# Antibody side chains at the surface of a staphylococcal DUF2187 protein

The target is a DUF2187 domain-containing protein from Staphylococcus: MKIRDLNIDDYVIVYDIGKGENSEGMTVVGRVIDLIFNDENTNFAEINSMGNLYTITDNNYFDLWSNYIESKT

The starting binder is an antibody Fv: VH: QVQLVQSGAEVKKPGSSVKVSCKASGYIFVNPYMHWVRQAPGQGLEWMGEIHSPSGNTDYNQRFKGRVTITADESTSTAYMELSSLRSEDTAVYYCARYVFIGNKNSMIWGQGTLVTVSS VL: DIVMTQTPLSLSVTPGQPASISCRSSQSLLRGKNVILLHWYLQKPGQSPQLLIYEASKRASGVPDRFSGSGSGTDFTLKISRVEAEDVGVYYCMQALEKPHTFGQGTKLEIK

Structure prediction before any mutation:
């Protein structure tokens, strides 16, 4: 899944929020509230999870929530 | 099936401390914050603070700062709230709570509450 | 801190009739252009609180569609289209824009 495939108001599951050398990260489900497409560099999405805002890029591990739910059925 | 189960009621003397536990079980939570809220008898709700589980970072309500310590142990899926220098006005039910995402909607799971009574 | 003011503080309603509860914040709860950090909770007698409405107008999972929320900026309303006996309890609004998060005083709903 790429940032360019997202739309505003999509719900996404992101598996690697806050992952770094000292943290394994955490899974967050959020709603896409902003998209920045930068053809020269990294594309960004801003997601909202109950007032906590996260920026994700193509380097994050994420999928549409609808795909996640479908994979569980 | 998703639950937050809190430790049992406590009776404390003024000046002592209390530590309330909150254990998560069932489905995996998809919001990294655990919140603590208290309610004095017959009164409204008061947000005490929160912890971001992956980082351990906390934010406290200023009126409790210095007396409240919120921690988490991810290996046991348990959060803790410790309130020190207890006073009679700290008599309240203490709740832990966490946002969840079910059925394409947000919701919230609350612990059952822990009554802490502070009396001399 | 953001002050949350609820009106009325108590409300007595005949079953089947509508109910409306207002909440006012001391400053705007809008973050950016489309995120409103105002939530509504219900605490039924003897129970923990439960989330009813999040972000002003979105129903939480499992909440009946007779509950609706509206408003923006500083003025917010929770409506119950037809009150049922199970709706009794204390309703709280809460802002989650700034820390500390703060609740309104509560509105006690009773059946006449």
């Amino acid at each position: 899944m790429k940032i360019r495939d997202l739309n505003i108001d999509d719900y996404v599951i992101v598996y690697d929020i806050g992952k770094g050398e000292n943290s394994e990260g955490m899974t967050v489900v959020g709603r896409v509230i902003d998209l920045i497409f930068n053809d020269e560099n990294t594309n960004f999405a801003e997601i909202n999870s109950m007032g906590n805002l996260y920026t994700i890029t193509d380097n994050n591990y994420f999928d549409l929530w609808s795909n996640y739910i479908e994979s569980k059925t | 099936q998703v639950q937050l189960v809190q430790s049992g009621a406590e009776v404390k003397k003024p000046g002592s401390s209390v530590k309330v536990s909150c254990k998560a079980s069932g489905y995996i939570f998809v919001n990294p914050y655990m919140h603590w809220v208290r309610q004095a008898p017959g009164q409204g709700l008061e947000w005490m603070g929160e912890i971001h589980s992956p980082s351990g970072n906390t934010d406290y309500n200023q009126r409790f700062k210095g007396r409240v310590t919120i921690t988490a142990d991810e290996s046991t899926s348990t959060a803790y709230m410790e309130l020190s220098s207890l006073r009679s006005e700290d008599t309240a039910v203490y709740y832990c709570a966490r946002y969840v995402f079910i059925g394409n909607k947000n919701s919230m799971i609350w612990g059952q509450g822990t009554l802490v009574t502070v009396s001399s | 801190d953001i002050v949350m003011t609820q009106t009325p503080l108590s409300l007595s309603v005949t079953p089947g009739q509508p109910a409306s509860i207002s909440c006012r914040s001391s400053q705007s709860l809008l973050r950016g252009k489309n995120v409103i950090l105002l939530h509504w909770y219900l605490q039924k007698p003897g129970q923990s609180p439960q989330l009813l409405i999040y972000e002003a107008s979105k129903r939480a999972s499992g909440v009946p569609d007779r509950f609706s929320g509206s408003g923006s900026g500083t003025d917010f309303t929770l409506k119950i289209s037809r009150v049922e006996a199970e709706d009794v309890g204390v309703y709280y609004c809460m802002q989650a824009l700034e820390k500390p998060h703060t609740f309104g005083q509560g509105t006690k709903l009773e059946i006449k």

The site consists mostly of target strands and loops. Met50 meets side chains from both antibody chains, Tyr11, Val29 and Trp65 form a hydrophobic patch, and Arg31, Ile33 and Asn48 face the light chain.

Heavy and light chain residues carry the prefixes H: and L:, and target residues carry none. Numbering is sequential along each chain. All structures and binding outcomes here are computed, and none has been measured. Each mutant is built on and compared with the current lead, initially the starting design.

## The heavy chain at Ser49 and Met50

What happens on swapping H:tyrosine 99 to asparagine? The mutant comes out far behind in the prediction. H:Tyr99, in CDR-H3, rests against Met50, and aromatic rings are good partners for methionine. Losing that surface may be the cost, but the mutant cannot be placed reliably, so its contacts are unknown.

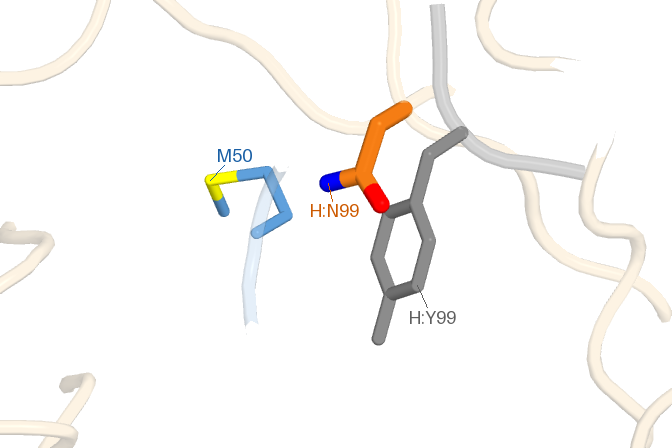
H:tyrosine 99 to asparagine beside Met50, with the old side chain gray, the new one orange and the target blue. Here and below, any dashes link polar atoms that lie close in one sampled model; a bond that most other predictions lack is treated as absent in the text.

How does H:asparagine 31 to serine fare? It underperforms in silico. H:Asn31, in CDR-H1, hydrogen bonds to Ser49. The shorter serine may fit this spot less well, though its modelled pose is too uncertain to confirm that.

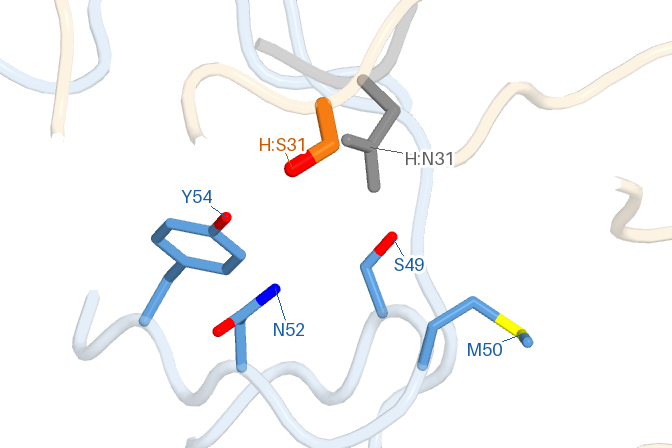
H:asparagine 31 to serine near target Ser49, Met50, Asn52 and Tyr54.

## The light chain loops

What does L:lysine 58 to tyrosine do? This mutant comes out ahead in the prediction and becomes the current lead. In CDR-L2, L:Lys58 holds a positive charge near the equally positive target Arg31, whereas tyrosine lies against the arginine and hydrogen bonds to it. That direct contact may be what helps; whether removing the charge matters is unclear.

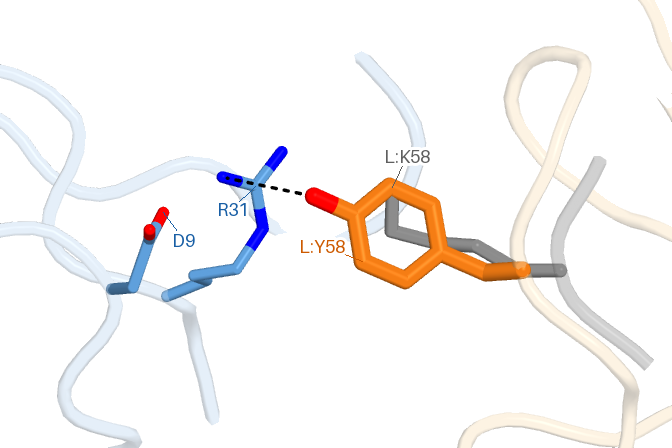
L:lysine 58 to tyrosine with target Asp9 and Arg31.

What follows from pairing L:arginine 31 to lysine with L:asparagine 34 to glycine? The pair outperforms the current lead in silico, and both CDR-L1 swaps are carried forward. L:Lys31 keeps the arginine's hydrogen bond to the Gly51 backbone and its contact with Leu53. L:Gly34 gives up a faint contact with Ile33, while neighbouring L:Lys33 now meets target Asp34. Glycine may let the loop settle differently, but neither swap can be credited alone.

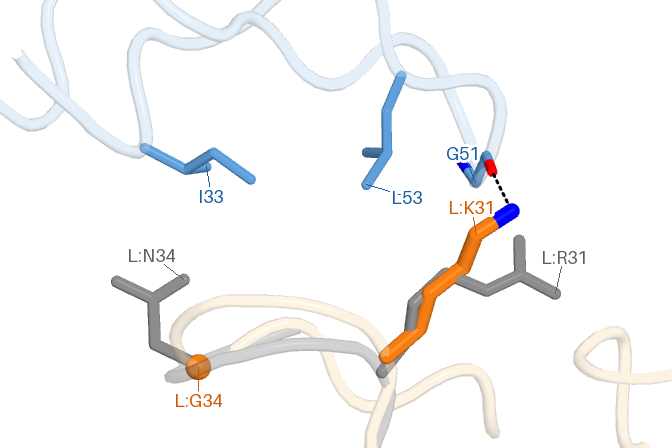
L:arginine 31 to lysine and L:asparagine 34 to glycine, with target Ile33, Gly51 and Leu53.

## CDR-H1 and CDR-H2

How does the design respond to H:asparagine 31 to glycine? It falls far behind in the prediction. The hydrogen bond to Ser49 disappears and glycine makes no lasting contact, although H:Phe29 gains one with Val29. Together with the serine mutant, this suggests that the penalty grows as the side chain shrinks.

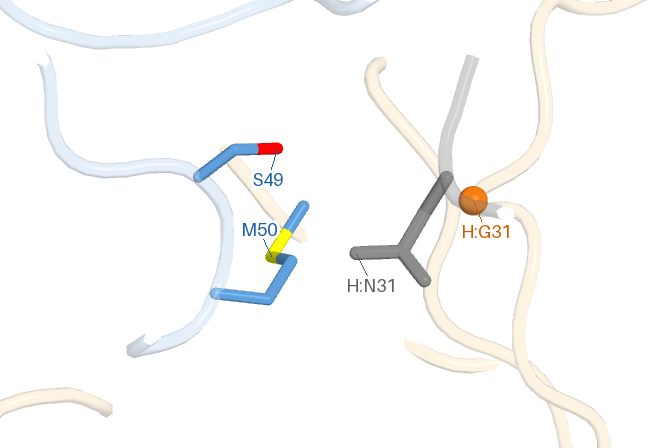
H:asparagine 31 to glycine beside target Ser49 and Met50.

What about H:histidine 52 to asparagine, in CDR-H2? The mutant outperforms in silico and takes over as the current lead. Histidine sits against Met26, which asparagine only grazes, and the bond from H:Asn31 to Ser49 is also lost. These contacts do not explain the gain, but they suggest that this particular bond is dispensable.

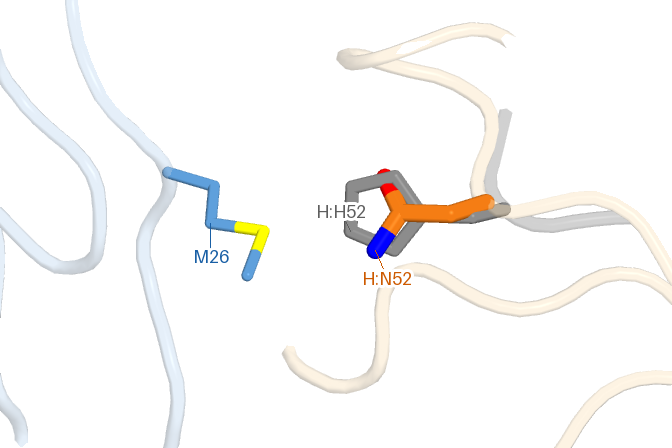
H:histidine 52 to asparagine next to target Met26.

Does H:tyrosine 27 to phenylalanine make a difference? The prediction is about level, and the swap is not kept. Neither ring has a lasting contact with the target, so the hydroxyl probably matters little. Elsewhere, H:Asn31 regains its bond to Ser49 and L:His39 touches Met50, with no evident benefit.

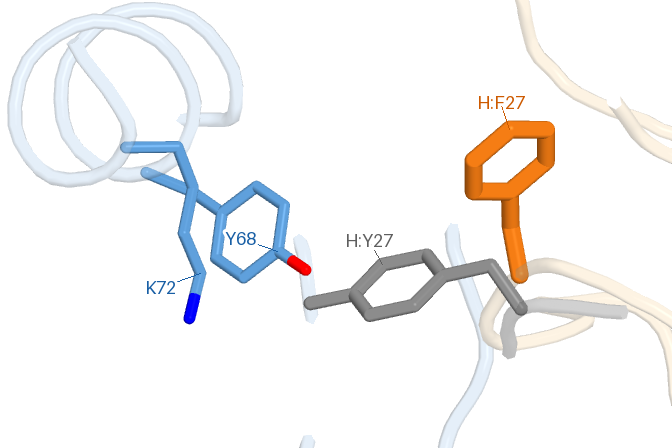
H:tyrosine 27 to phenylalanine, with target Tyr68 and Lys72.

## Met50 and the Trp65 patch

What is the effect of L:tyrosine 54 to glutamine? It underperforms by a wide margin in silico. This framework position touches Met50 with either side chain, but the mutant loses the contact of H:Tyr33 with target Asn52 and the hydrogen bond from H:Asn104 to Trp65. The broad, rigid ring may hold the target in an orientation that also suits the heavy chain.

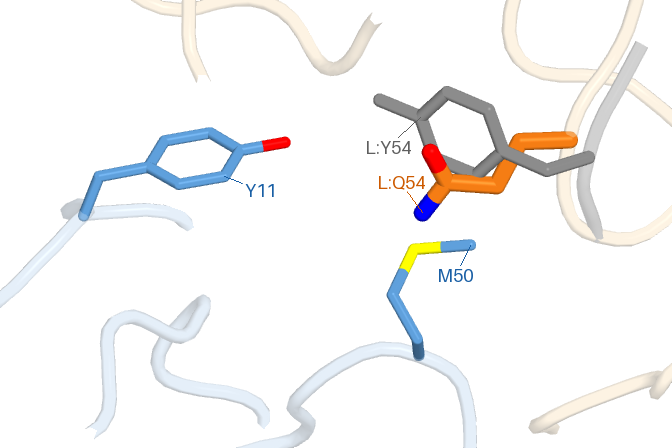
L:tyrosine 54 to glutamine near target Tyr11 and Met50.

How do H:phenylalanine 101 to leucine and L:tyrosine 58 to arginine fare together? They roughly tie with the current lead in the prediction, and neither is kept. Leucine, in CDR-H3, covers Tyr11, Val29 and Trp65 as phenylalanine does. H:Asn104 trades its bond to Trp65 for packing and a backbone hydrogen bond with Tyr11, while the H:Gly103 backbone bonds to Trp65. L:Tyr58 only brushes Arg31 in the current lead, and arginine lies against it despite their like charges. Packing may offset the repulsion, though the paired swaps blur that reading.

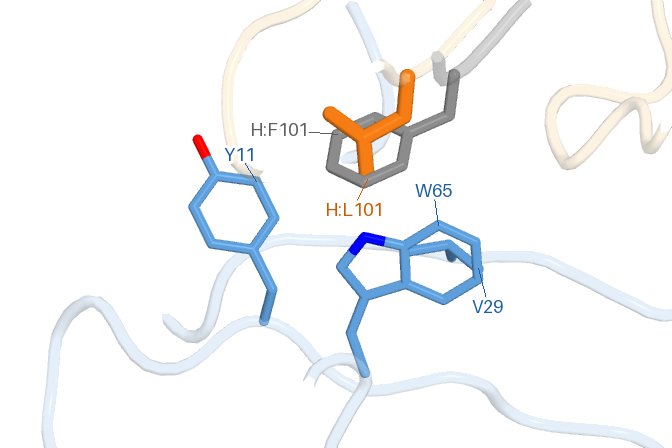
H:phenylalanine 101 to leucine among target Tyr11, Val29 and Trp65.

Where does H:tyrosine 99 to isoleucine land? It comes out well behind in the prediction. Isoleucine still reaches Met50, and L:His39 joins it there. However, the backbone bond between H:Val30 and Val29 goes, as do the links from L:Lys31 to Gly51 and L:Lys33 to Asp34. With both a polar and an aliphatic replacement trailing badly, tyrosine's size and flat shape seem to matter.

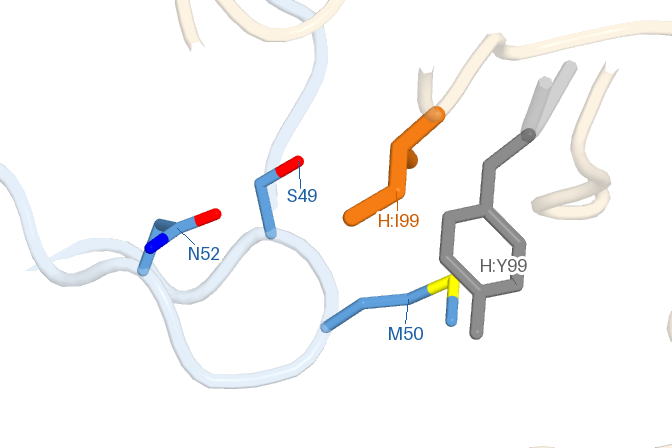
H:tyrosine 99 to isoleucine with target Ser49, Met50 and Asn52.

## Along the target from Asn48 to Leu53

What comes of combining H:tyrosine 27 to tryptophan with H:asparagine 31 to arginine? The mutant heavily underperforms in silico. H:Trp27, like the tyrosine, makes no consistent contact. Where H:Asn31 only skims Ser49 and Met50, arginine presses on Met50 and hydrogen bonds to Ser49 and the Val29 backbone. The added contacts do not account for the result. Confining a long, charged side chain could be costly, but the tryptophan could also be responsible.

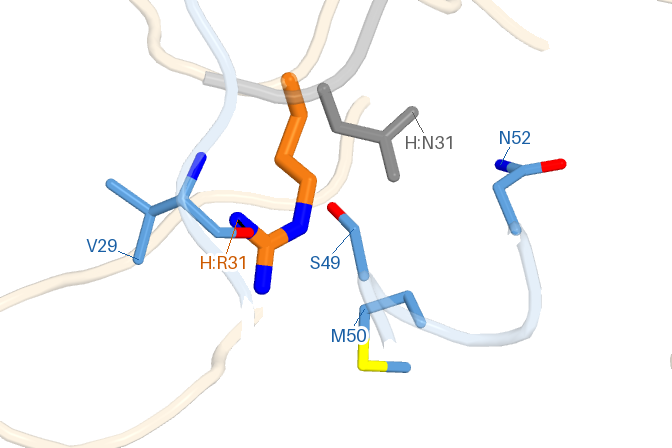
H:asparagine 31 to arginine near target Val29, Ser49, Met50 and Asn52.

How does L:valine 35 to tyrosine, in CDR-L1, compare? The prediction puts it far behind. Tyrosine keeps valine's contacts with Ile33 and Asn48 and adds Leu53, while L:His39 meets Met50 and L:Tyr54 bonds to Tyr11. Yet L:Lys31 loses its bond to Gly51, and L:Lys33 leaves Asp34. The larger ring plausibly pushes its own loop out of position.

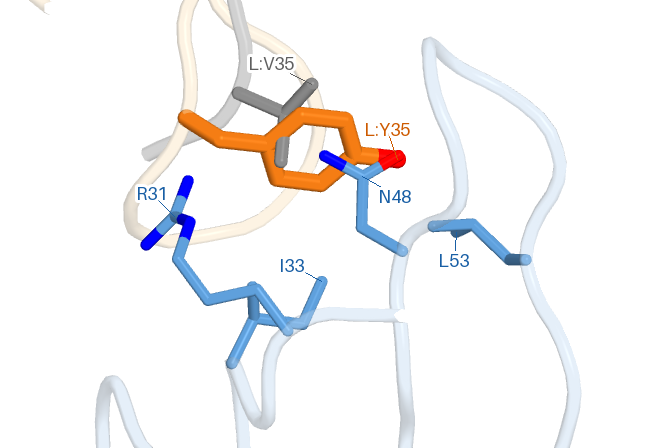
L:valine 35 to tyrosine with target Arg31, Ile33, Asn48 and Leu53.

What if H:tyrosine 33 to arginine accompanies L:tyrosine 54 to glutamate? This pair underperforms severely in silico. The tyrosines lie against target Asn52 and Met50, respectively, and the mutant has no dependable pose to compare. Charged side chains may be poor substitutes for these rings, in keeping with the L:Gln54 mutant, but the two effects cannot be separated.

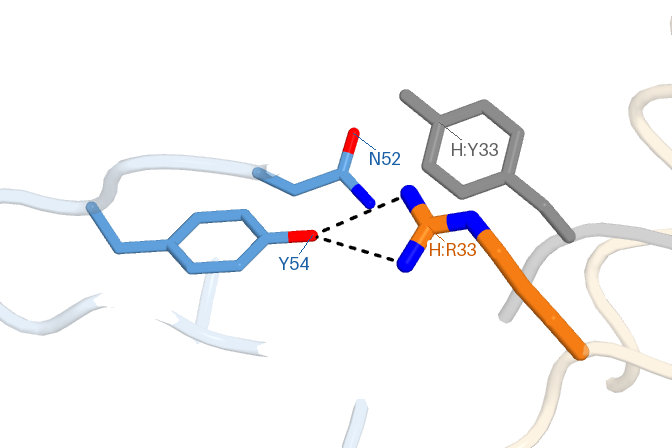
H:tyrosine 33 to arginine beside target Asn52 and Tyr54.

And H:tyrosine 33 to phenylalanine with H:asparagine 106 to aspartate? The mutant comes out a long way behind in the prediction. H:Phe33 still touches target Asn52 and H:Asp106, in CDR-H3, still touches Met50, so the contacts offer no explanation. The missing hydroxyl, a negative charge beside nonpolar methionine, or both could be the cause.

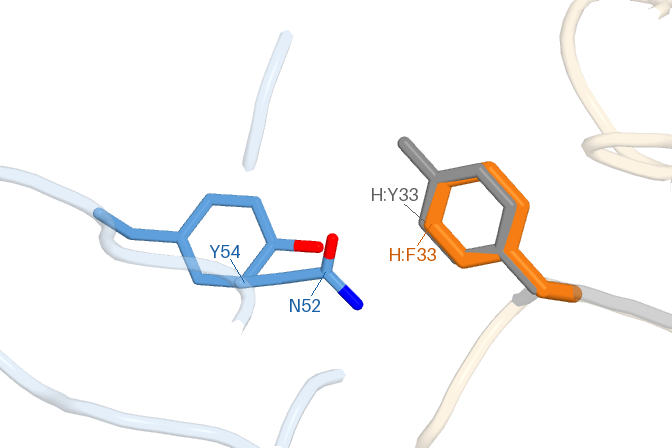
H:tyrosine 33 to phenylalanine beside target Asn52 and Tyr54.

## CDR-H3 at Tyr11, Val29 and Trp65

What does H:phenylalanine 101 to leucine do on its own? It performs about evenly in silico, so the current lead keeps phenylalanine. Both side chains cover Tyr11, Val29 and Trp65. The hydrogen bond to Trp65 passes from H:Asn104 to the H:Gly103 backbone, H:Val30 gains contact with Trp65, and H:Asn31 bonds to Ser49. This patch appears to accept hydrophobic bulk without a ring. The result also suggests that L:Arg58 has little effect in the earlier pair.

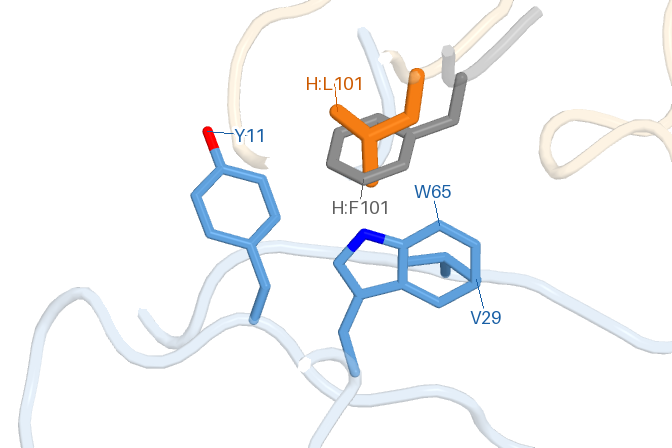
H:phenylalanine 101 to leucine with target Tyr11, Val29 and Trp65.

## The whole interface

The best design of the series comes out far ahead of the start in the prediction. It carries L:lysine 58 to tyrosine, L:arginine 31 to lysine, L:asparagine 34 to glycine and H:histidine 52 to asparagine. Its interface is modelled with confidence and includes a salt bridge from L:Lys33 to Asp34.

Its sequence is: VH: QVQLVQSGAEVKKPGSSVKVSCKASGYIFVNPYMHWVRQAPGQGLEWMGEINSPSGNTDYNQRFKGRVTITADESTSTAYMELSSLRSEDTAVYYCARYVFIGNKNSMIWGQGTLVTVSS VL: DIVMTQTPLSLSVTPGQPASISCRSSQSLLKGKGVILLHWYLQKPGQSPQLLIYEASYRASGVPDRFSGSGSGTDFTLKISRVEAEDVGVYYCMQALEKPHTFGQGTKLEIK

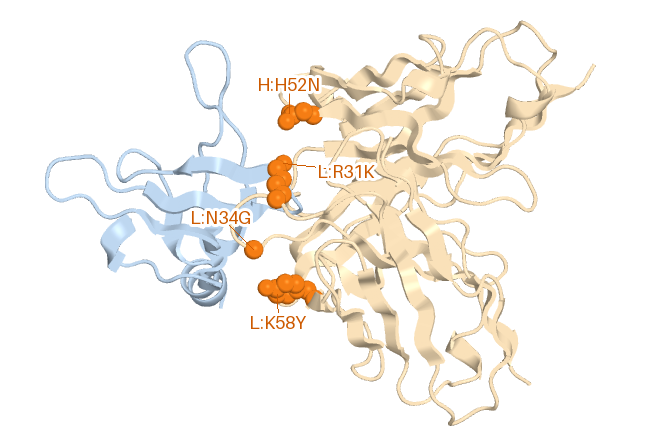
The final complex, with the target pale blue, the binder pale orange and side chains that differ from the start as orange spheres.

The predictions favor aromatic rings against Met50, supplied by H:Tyr99 and L:Tyr54, and a hydrophobic residue, H:Phe101 or H:Leu101, on the Trp65 patch. They also favor keeping H:Tyr33 on target Asn52 and neutral H:Asn106 on Met50, although that evidence comes only from paired swaps. Around this core, H:Val30 pairs with the Val29 backbone, L:Lys31 bonds to the Gly51 backbone, and L:Glu55 and L:Lys33 complement the charges of Arg31 and Asp34.

At the edges, the computed preference is for medium-sized polar H:Asn31 and H:Asn52, compact L:Val35, the L:Lys31 and L:Gly34 pair, and L:Tyr58 over lysine. The predictions argue against removing the rings at Met50, shrinking H:Asn31 or replacing L:Val35 with a bulky ring. Extra contacts at one position are no guarantee of better predicted binding.